Target, a DUF3820 family protein from Mesonia: MQNNEQLIELAYAKMYFGKYKDWYLSDVPEPYFVWFNKKGFPPGKTGEQMRAVFELKINGLEYLLKEIRQKYPNPKKI

Starting minibinder: MTTLERFFALFQEVLRVLFRFRPPFDRLYRRLRRLEREAARNGATAAVQAQIREVERQIRRLRRRENRPVRRFRRRFARLRRQLAAEEAAQ

All structures and changes in binding described here are computed predictions, not measurements.

## Round 1: R22E

Binder R22, in helix 1, lies against target R51, putting like charges close together. With R22E the design ranks far lower and has no reliable predicted pose. Reversing the charge looks sensible on paper, and the contacts do not explain the result. The starting design stays.

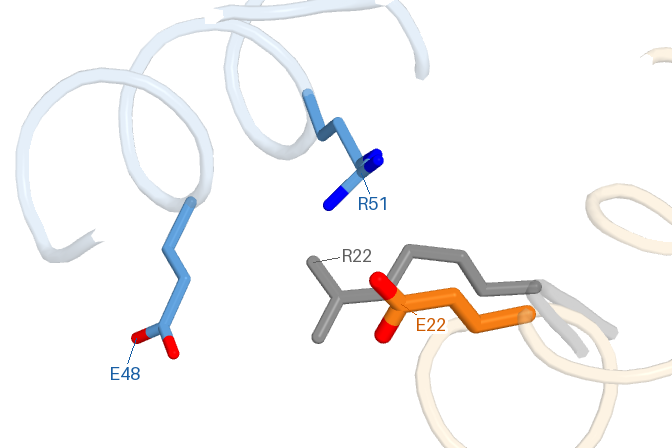
R22E laid onto the earlier pose near target E48 and R51, with the old side chain gray, the new one orange and target residues blue. Here and below, any dashes link polar atoms that lie close in one sampled model; the description keeps to bonds found in a majority of the models.

## Round 2: E66Y

In binder helix 2, E66 sits near the like charge of target E55. E66Y ranks lower than the starting design and is dropped. The tyrosine touches target N59 and hydrogen bonds to it, but its ring may be too bulky for this polar spot.

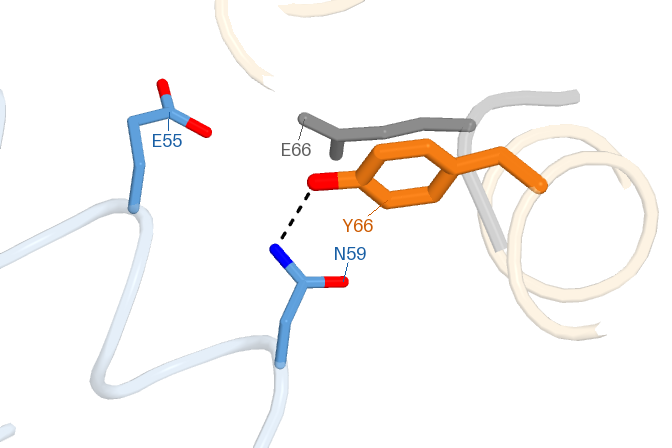
E66Y with target E55 and N59.

## Round 3: F8M and R74K

Binder F8, in helix 1, nestles among target N4, L7, I8, I68 and Y72, while R74 in helix 2 hydrogen bonds to the backbone of target N59. Together, F8M and R74K rank higher and give the best design so far.

M8 keeps the same neighbors, and K74 retains the hydrogen bond while also reaching target L61. A flexible methionine may fit the largely hydrophobic pocket more easily, or the lysine's added contact may help; neither edit is tested alone.

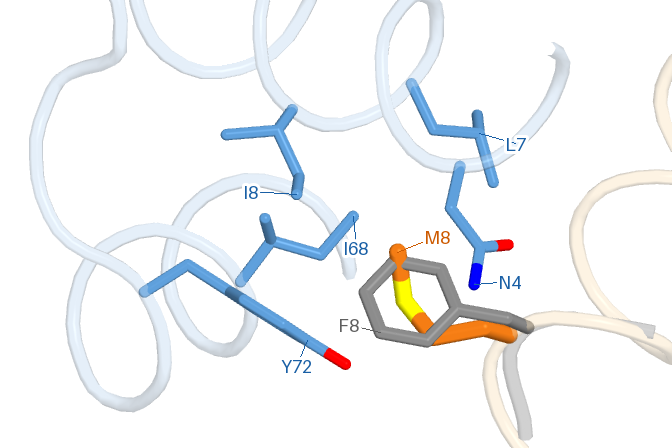
F8M with target N4, L7, I8, I68 and Y72.

## Round 4: F11R and Y29W

Both edits are in binder helix 1, where F11 contacts target L7, L56, L64, L65 and I68, and Y29 rests on target N37. The pair ranks far below the best design so far and is discarded.

R11 forms a salt bridge with target E67 but leaves L56 and L65, while W29 still touches N37. A charge in such a hydrophobic patch is the likelier cause, though the tryptophan could contribute.

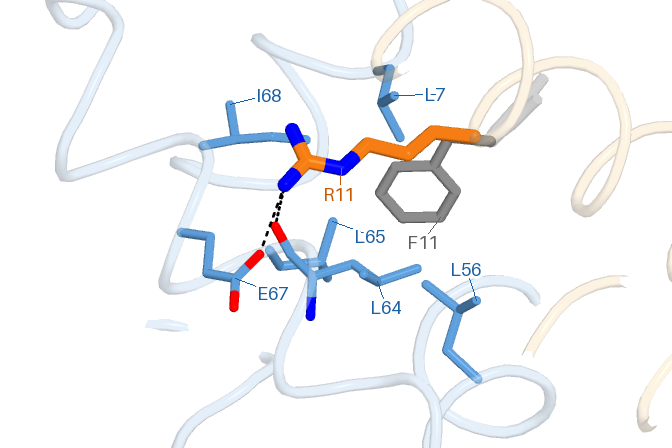
F11R with target L7, L56, L64, L65, E67 and I68.

## Round 5: Q12N and R22E

Binder Q12, in helix 1, touches target L7 and hydrogen bonds to the backbone of N3. R22, still near target R51, now also has a hydrogen bond to N37 and a salt bridge with E55. The edited design ranks higher, so both changes carry forward.

The shorter N12 hydrogen bonds to target N4 and the backbone of Q2, staying against L7. E22 lies along R51, and binder E66 gains a hydrogen bond to target N59. Since R22E alone ranks far lower in round 1, its effect seems to depend on the other edits present.

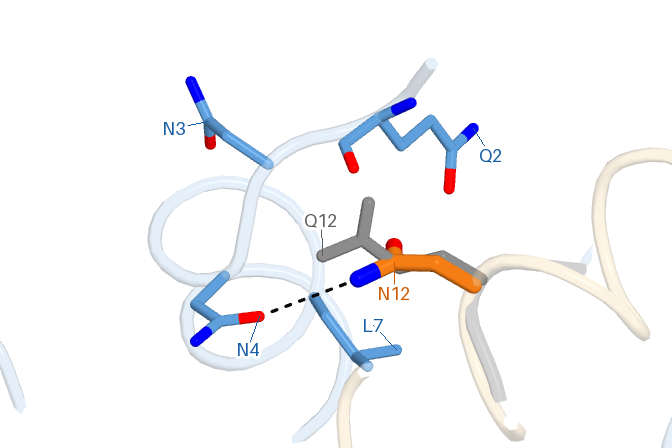
Q12N with target Q2, N3, N4 and L7.

## Round 6: R33K

Binder R33, in helix 1, leans on target K38 and K39 and hydrogen bonds to the backbone of N37 and K38. R33K ranks far lower, and the arginine stays.

K33 makes no lasting contact. Binder Y29, R63 and E66 also lose their contacts with target N37, I58 and N59, respectively. The charge is unchanged, so arginine's reach and its several hydrogen bond donors probably matter here.

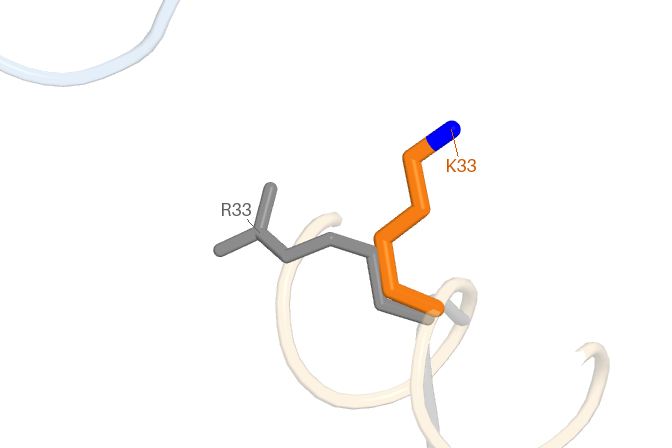
R33K, with the old binder laid onto the new pose and no target residue close enough to draw.

## Round 7: L15Y

Midway along binder helix 1, L15 meets target L7 and L56. Tyrosine here puts the design far lower in the ranking and is not kept.

The pose shifts, with Y15 touching target Q6, L7, L10 and A52. Binder L18 and F19 find new contacts, but N12 leaves target Q2, and E22 and D26 leave R51. The ring probably does not fit the leucine's space and displaces the helix.

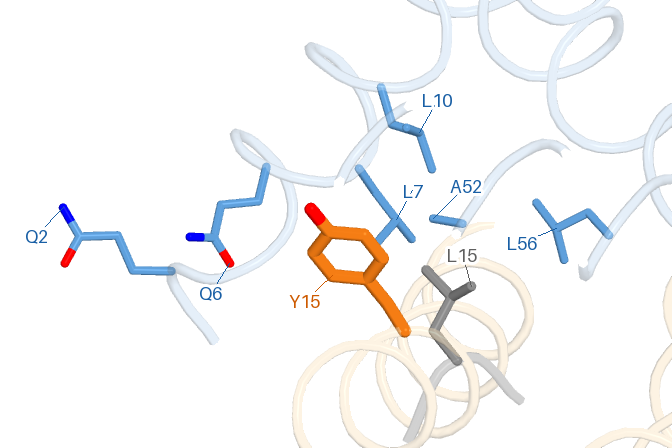
L15Y with target Q2, Q6, L7, L10, A52 and L56.

## Round 8: M8F and R33Y

Binder M8 occupies the pocket between target L7, I8, I68 and their neighbors, and R33 holds the backbone of target N37 and K38. Combining M8F with R33Y ranks far lower, and neither is retained.

F8 has the same partners as methionine. Y33 stays against target K38 and K39 without the backbone hydrogen bonds, while binder E36 gains a salt bridge with K38. The missing hydrogen bonds may matter, as in round 6, but the returning phenylalanine could share the blame.

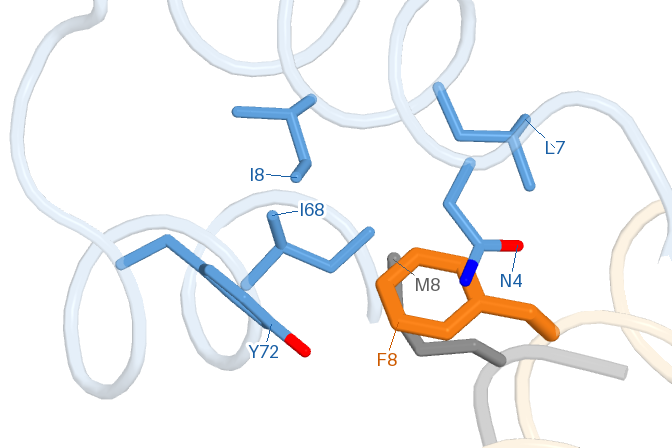
M8F with target N4, L7, I8, I68 and Y72.

## Round 9: M8I and V14M

Binder M8 fills its pocket, while V14, also in helix 1, only grazes target L56 and L61. The variant ranks far lower and is set aside, with no dependable pose predicted. Isoleucine's branching or methionine's extra length could disturb the fit, but there are no contacts to judge by.

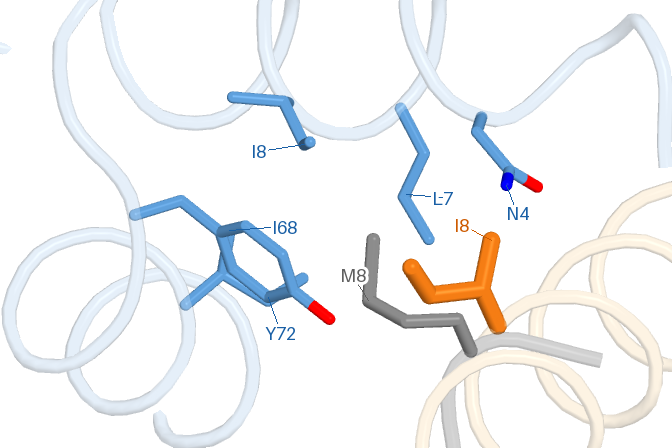
M8I with target N4, L7, I8, I68 and Y72.

## Round 10: E66Q

Binder E66 hydrogen bonds to target N59 and remains close to the negative E55. E66Q ranks higher and becomes the best design so far.

Q66 hydrogen bonds to E55. Binder F7 gains contact with target E67, and F19 with R51 and E55, although R33 loses its bond to N37. The amide likely turns repulsion into attraction at nearly the same size. Tyrosine also removes the charge in round 2, so neutrality alone does not seem enough.

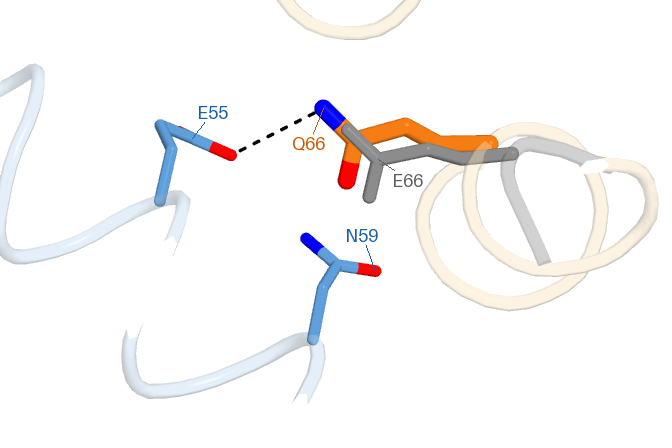
E66Q with target E55 and N59.

## Round 11: F7I and R63G

Binder F7, in helix 1, touches target L64 and E67. Binder R63, in helix 2, forms a salt bridge with target E55 and rests on I58. These edits rank far lower together and are rejected.

Neither smaller residue holds a steady contact, and the salt bridge from binder D26 to target R51 is among the other losses. Lost reach is a plausible cause at either site, and glycine may also loosen helix 2.

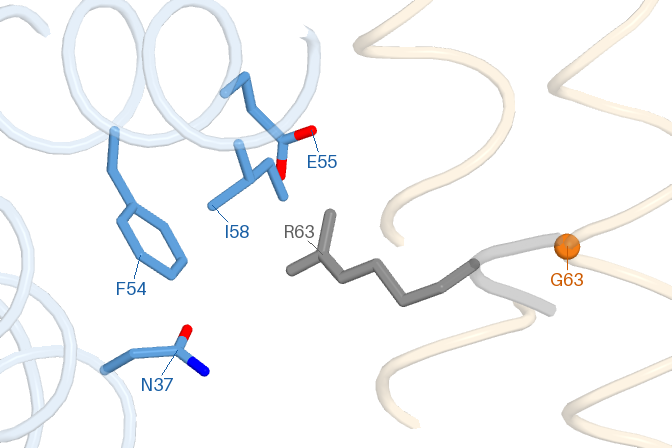
R63G with target N37, F54, E55 and I58.

## Round 12: L15D and N67E

Binder L15 now contacts target M1 and L56, and binder N67, in helix 2, hydrogen bonds to target N59. The result ranks far lower, leaving the best design so far unchanged.

D15 only brushes target N3, and the new glutamate has no stable partner. Despite some gains elsewhere, binder F7, M8 and F11 lose target L64, I68 and L56, respectively. Aspartate probably disrupts the hydrophobic cluster, though the lost hydrogen bond may also count.

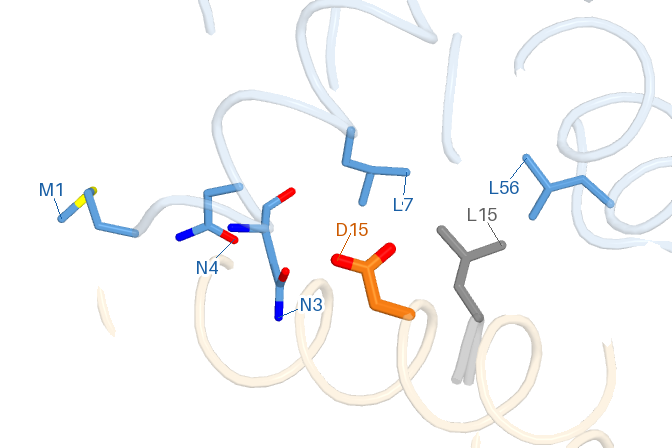
L15D with target M1, N3, N4, L7 and L56.

## Round 13: L18K and F19T

In binder helix 1, L18 lies against target E55, and F19 against R51, A52 and E55. With both replaced, the design ranks far lower, has no trustworthy pose and goes no further. These binder residues may serve as nonpolar cover for the target helix, even though its residues include charges, but the two edits cannot be separated.

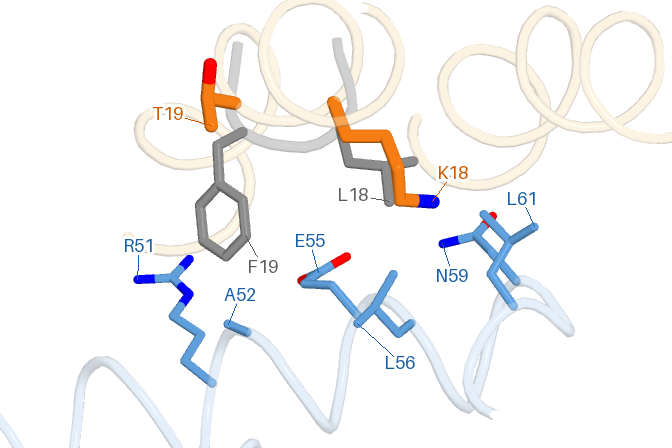
L18K and F19T laid onto the earlier pose, with target R51, A52, E55, L56, N59 and L61.

## Round 14: F11K and R81Y

Binder F11 sits in the target's leucine-rich patch. R81, in binder helix 2, touches target Y63 and forms a salt bridge with E67. This combination ranks far lower and is not adopted.

K11 pairs with target E67 and hydrogen bonds to the backbone of L64, but leaves L56 and L65. Y81 keeps its neighbors, trading the salt bridge for a hydrogen bond. The echo of round 4 suggests that a salt bridge cannot replace the phenylalanine's hydrophobic contact, though both rounds include another edit.

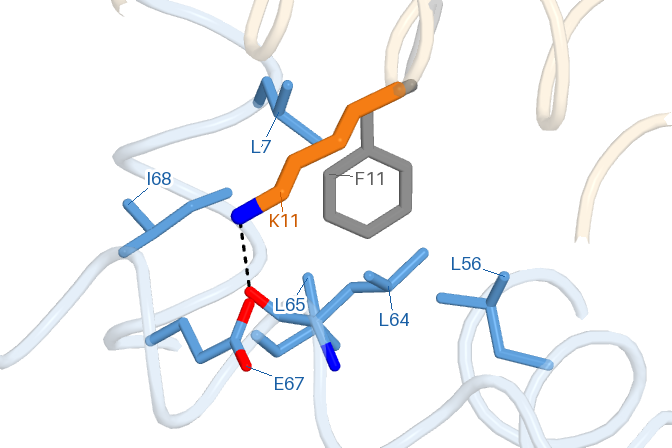
F11K with target L7, L56, L64, L65, E67 and I68.

## Round 15: L18H

Binder L18 rests against target E55. Histidine in its place ranks far lower, with no reliable pose, so leucine remains. This single edit shows that the position is sensitive despite its modest contact. Together with round 13, it suggests that polar side chains suit the site poorly.

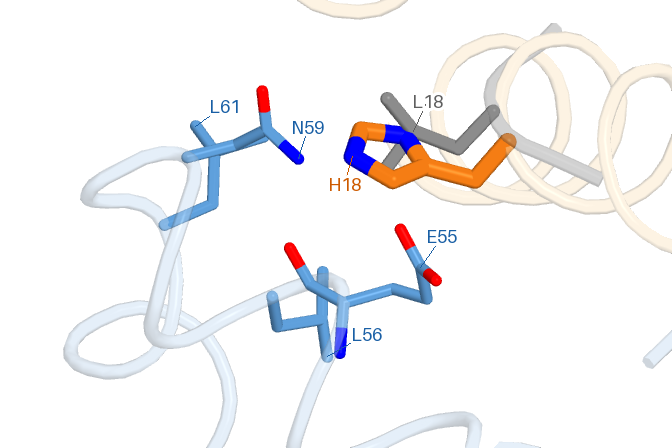
L18H laid onto the earlier pose, with target E55, L56, N59 and L61.

## Round 16: M8L

Binder M8 touches target N4, L7, I8, I68 and Y72. M8L ranks lower, and methionine is kept.

L8 no longer reaches target L7 or I8, and the contacts that binder F7 and F19 gain in round 10 disappear. Hydrophobicity alone seems insufficient, and methionine's longer, unbranched chain probably fits better.

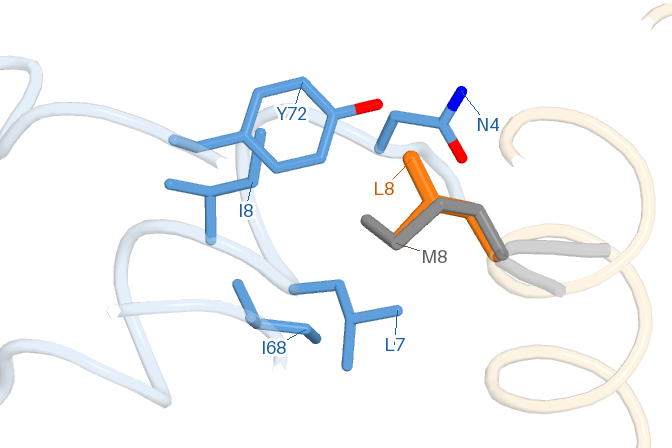
M8L with target N4, L7, I8, I68 and Y72.

## Round 17: F19L

Binder F19 spans target R51, A52 and E55. F19L ranks about level with the best design so far and does not replace it.

L19 keeps only A52, and binder V70 loses target L61. Nonpolar contact with A52 may be most of what this position needs.

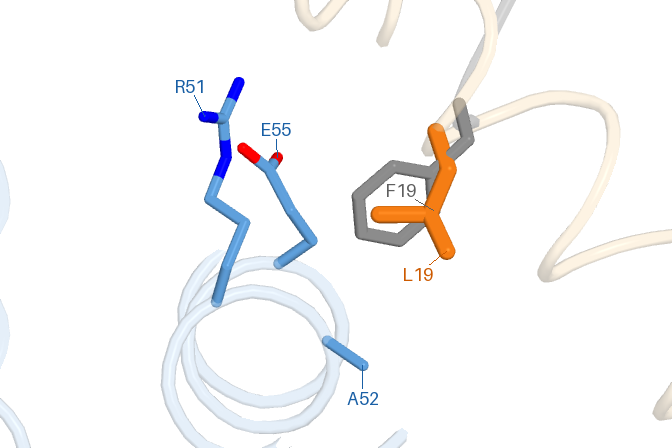
F19L with target R51, A52 and E55.

## The final design

The best design overall comes from round 10 and carries F8M, Q12N, R22E, E66Q and R74K. It ranks far higher than the start, and its interface is predicted with confidence.

Final sequence: MTTLERFMALFNEVLRVLFRFEPPFDRLYRRLRRLEREAARNGATAAVQAQIREVERQIRRLRRRQNRPVRRFKRRFARLRRQLAAEEAAQ

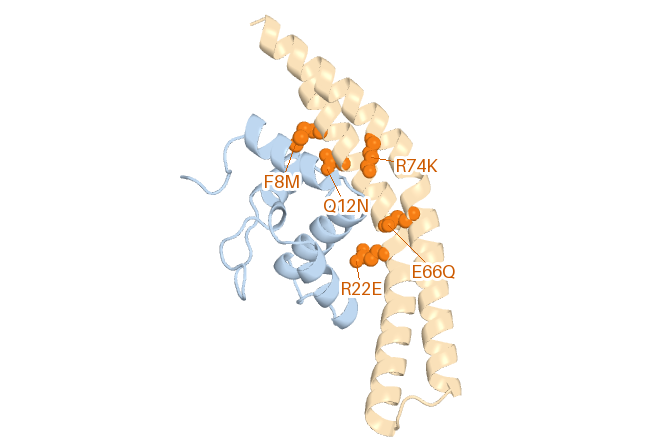
The final complex, with the target pale blue, the binder pale orange and the side chains that differ from the start as orange spheres.

## What this target wants

The predictions favor a hydrophobic face on binder helix 1 against target L7, I8, L56, L64, L65 and I68. That means flexible methionine at binder position 8, phenylalanine at 11 and probably 7, and leucine at 15 and 18. Position 19 accepts phenylalanine or leucine.

Around that face, they favor well-matched polar side chains: binder R33 reaching the backbone of target K38, and a neutral Q66 beside target E55. The best design also pairs binder E22 and D26 with target R51, R63 with E55, and R81 with E67, and has N12, N67 and K74 making hydrogen bonds. None of these is shown to help on its own, and E22 ranks higher only alongside other edits.

The predictions argue against charged or polar residues in the hydrophobic face, even when they gain a salt bridge. They also disfavor tyrosine at binder positions 15 and 66, and the seemingly conservative swaps R33K and M8L.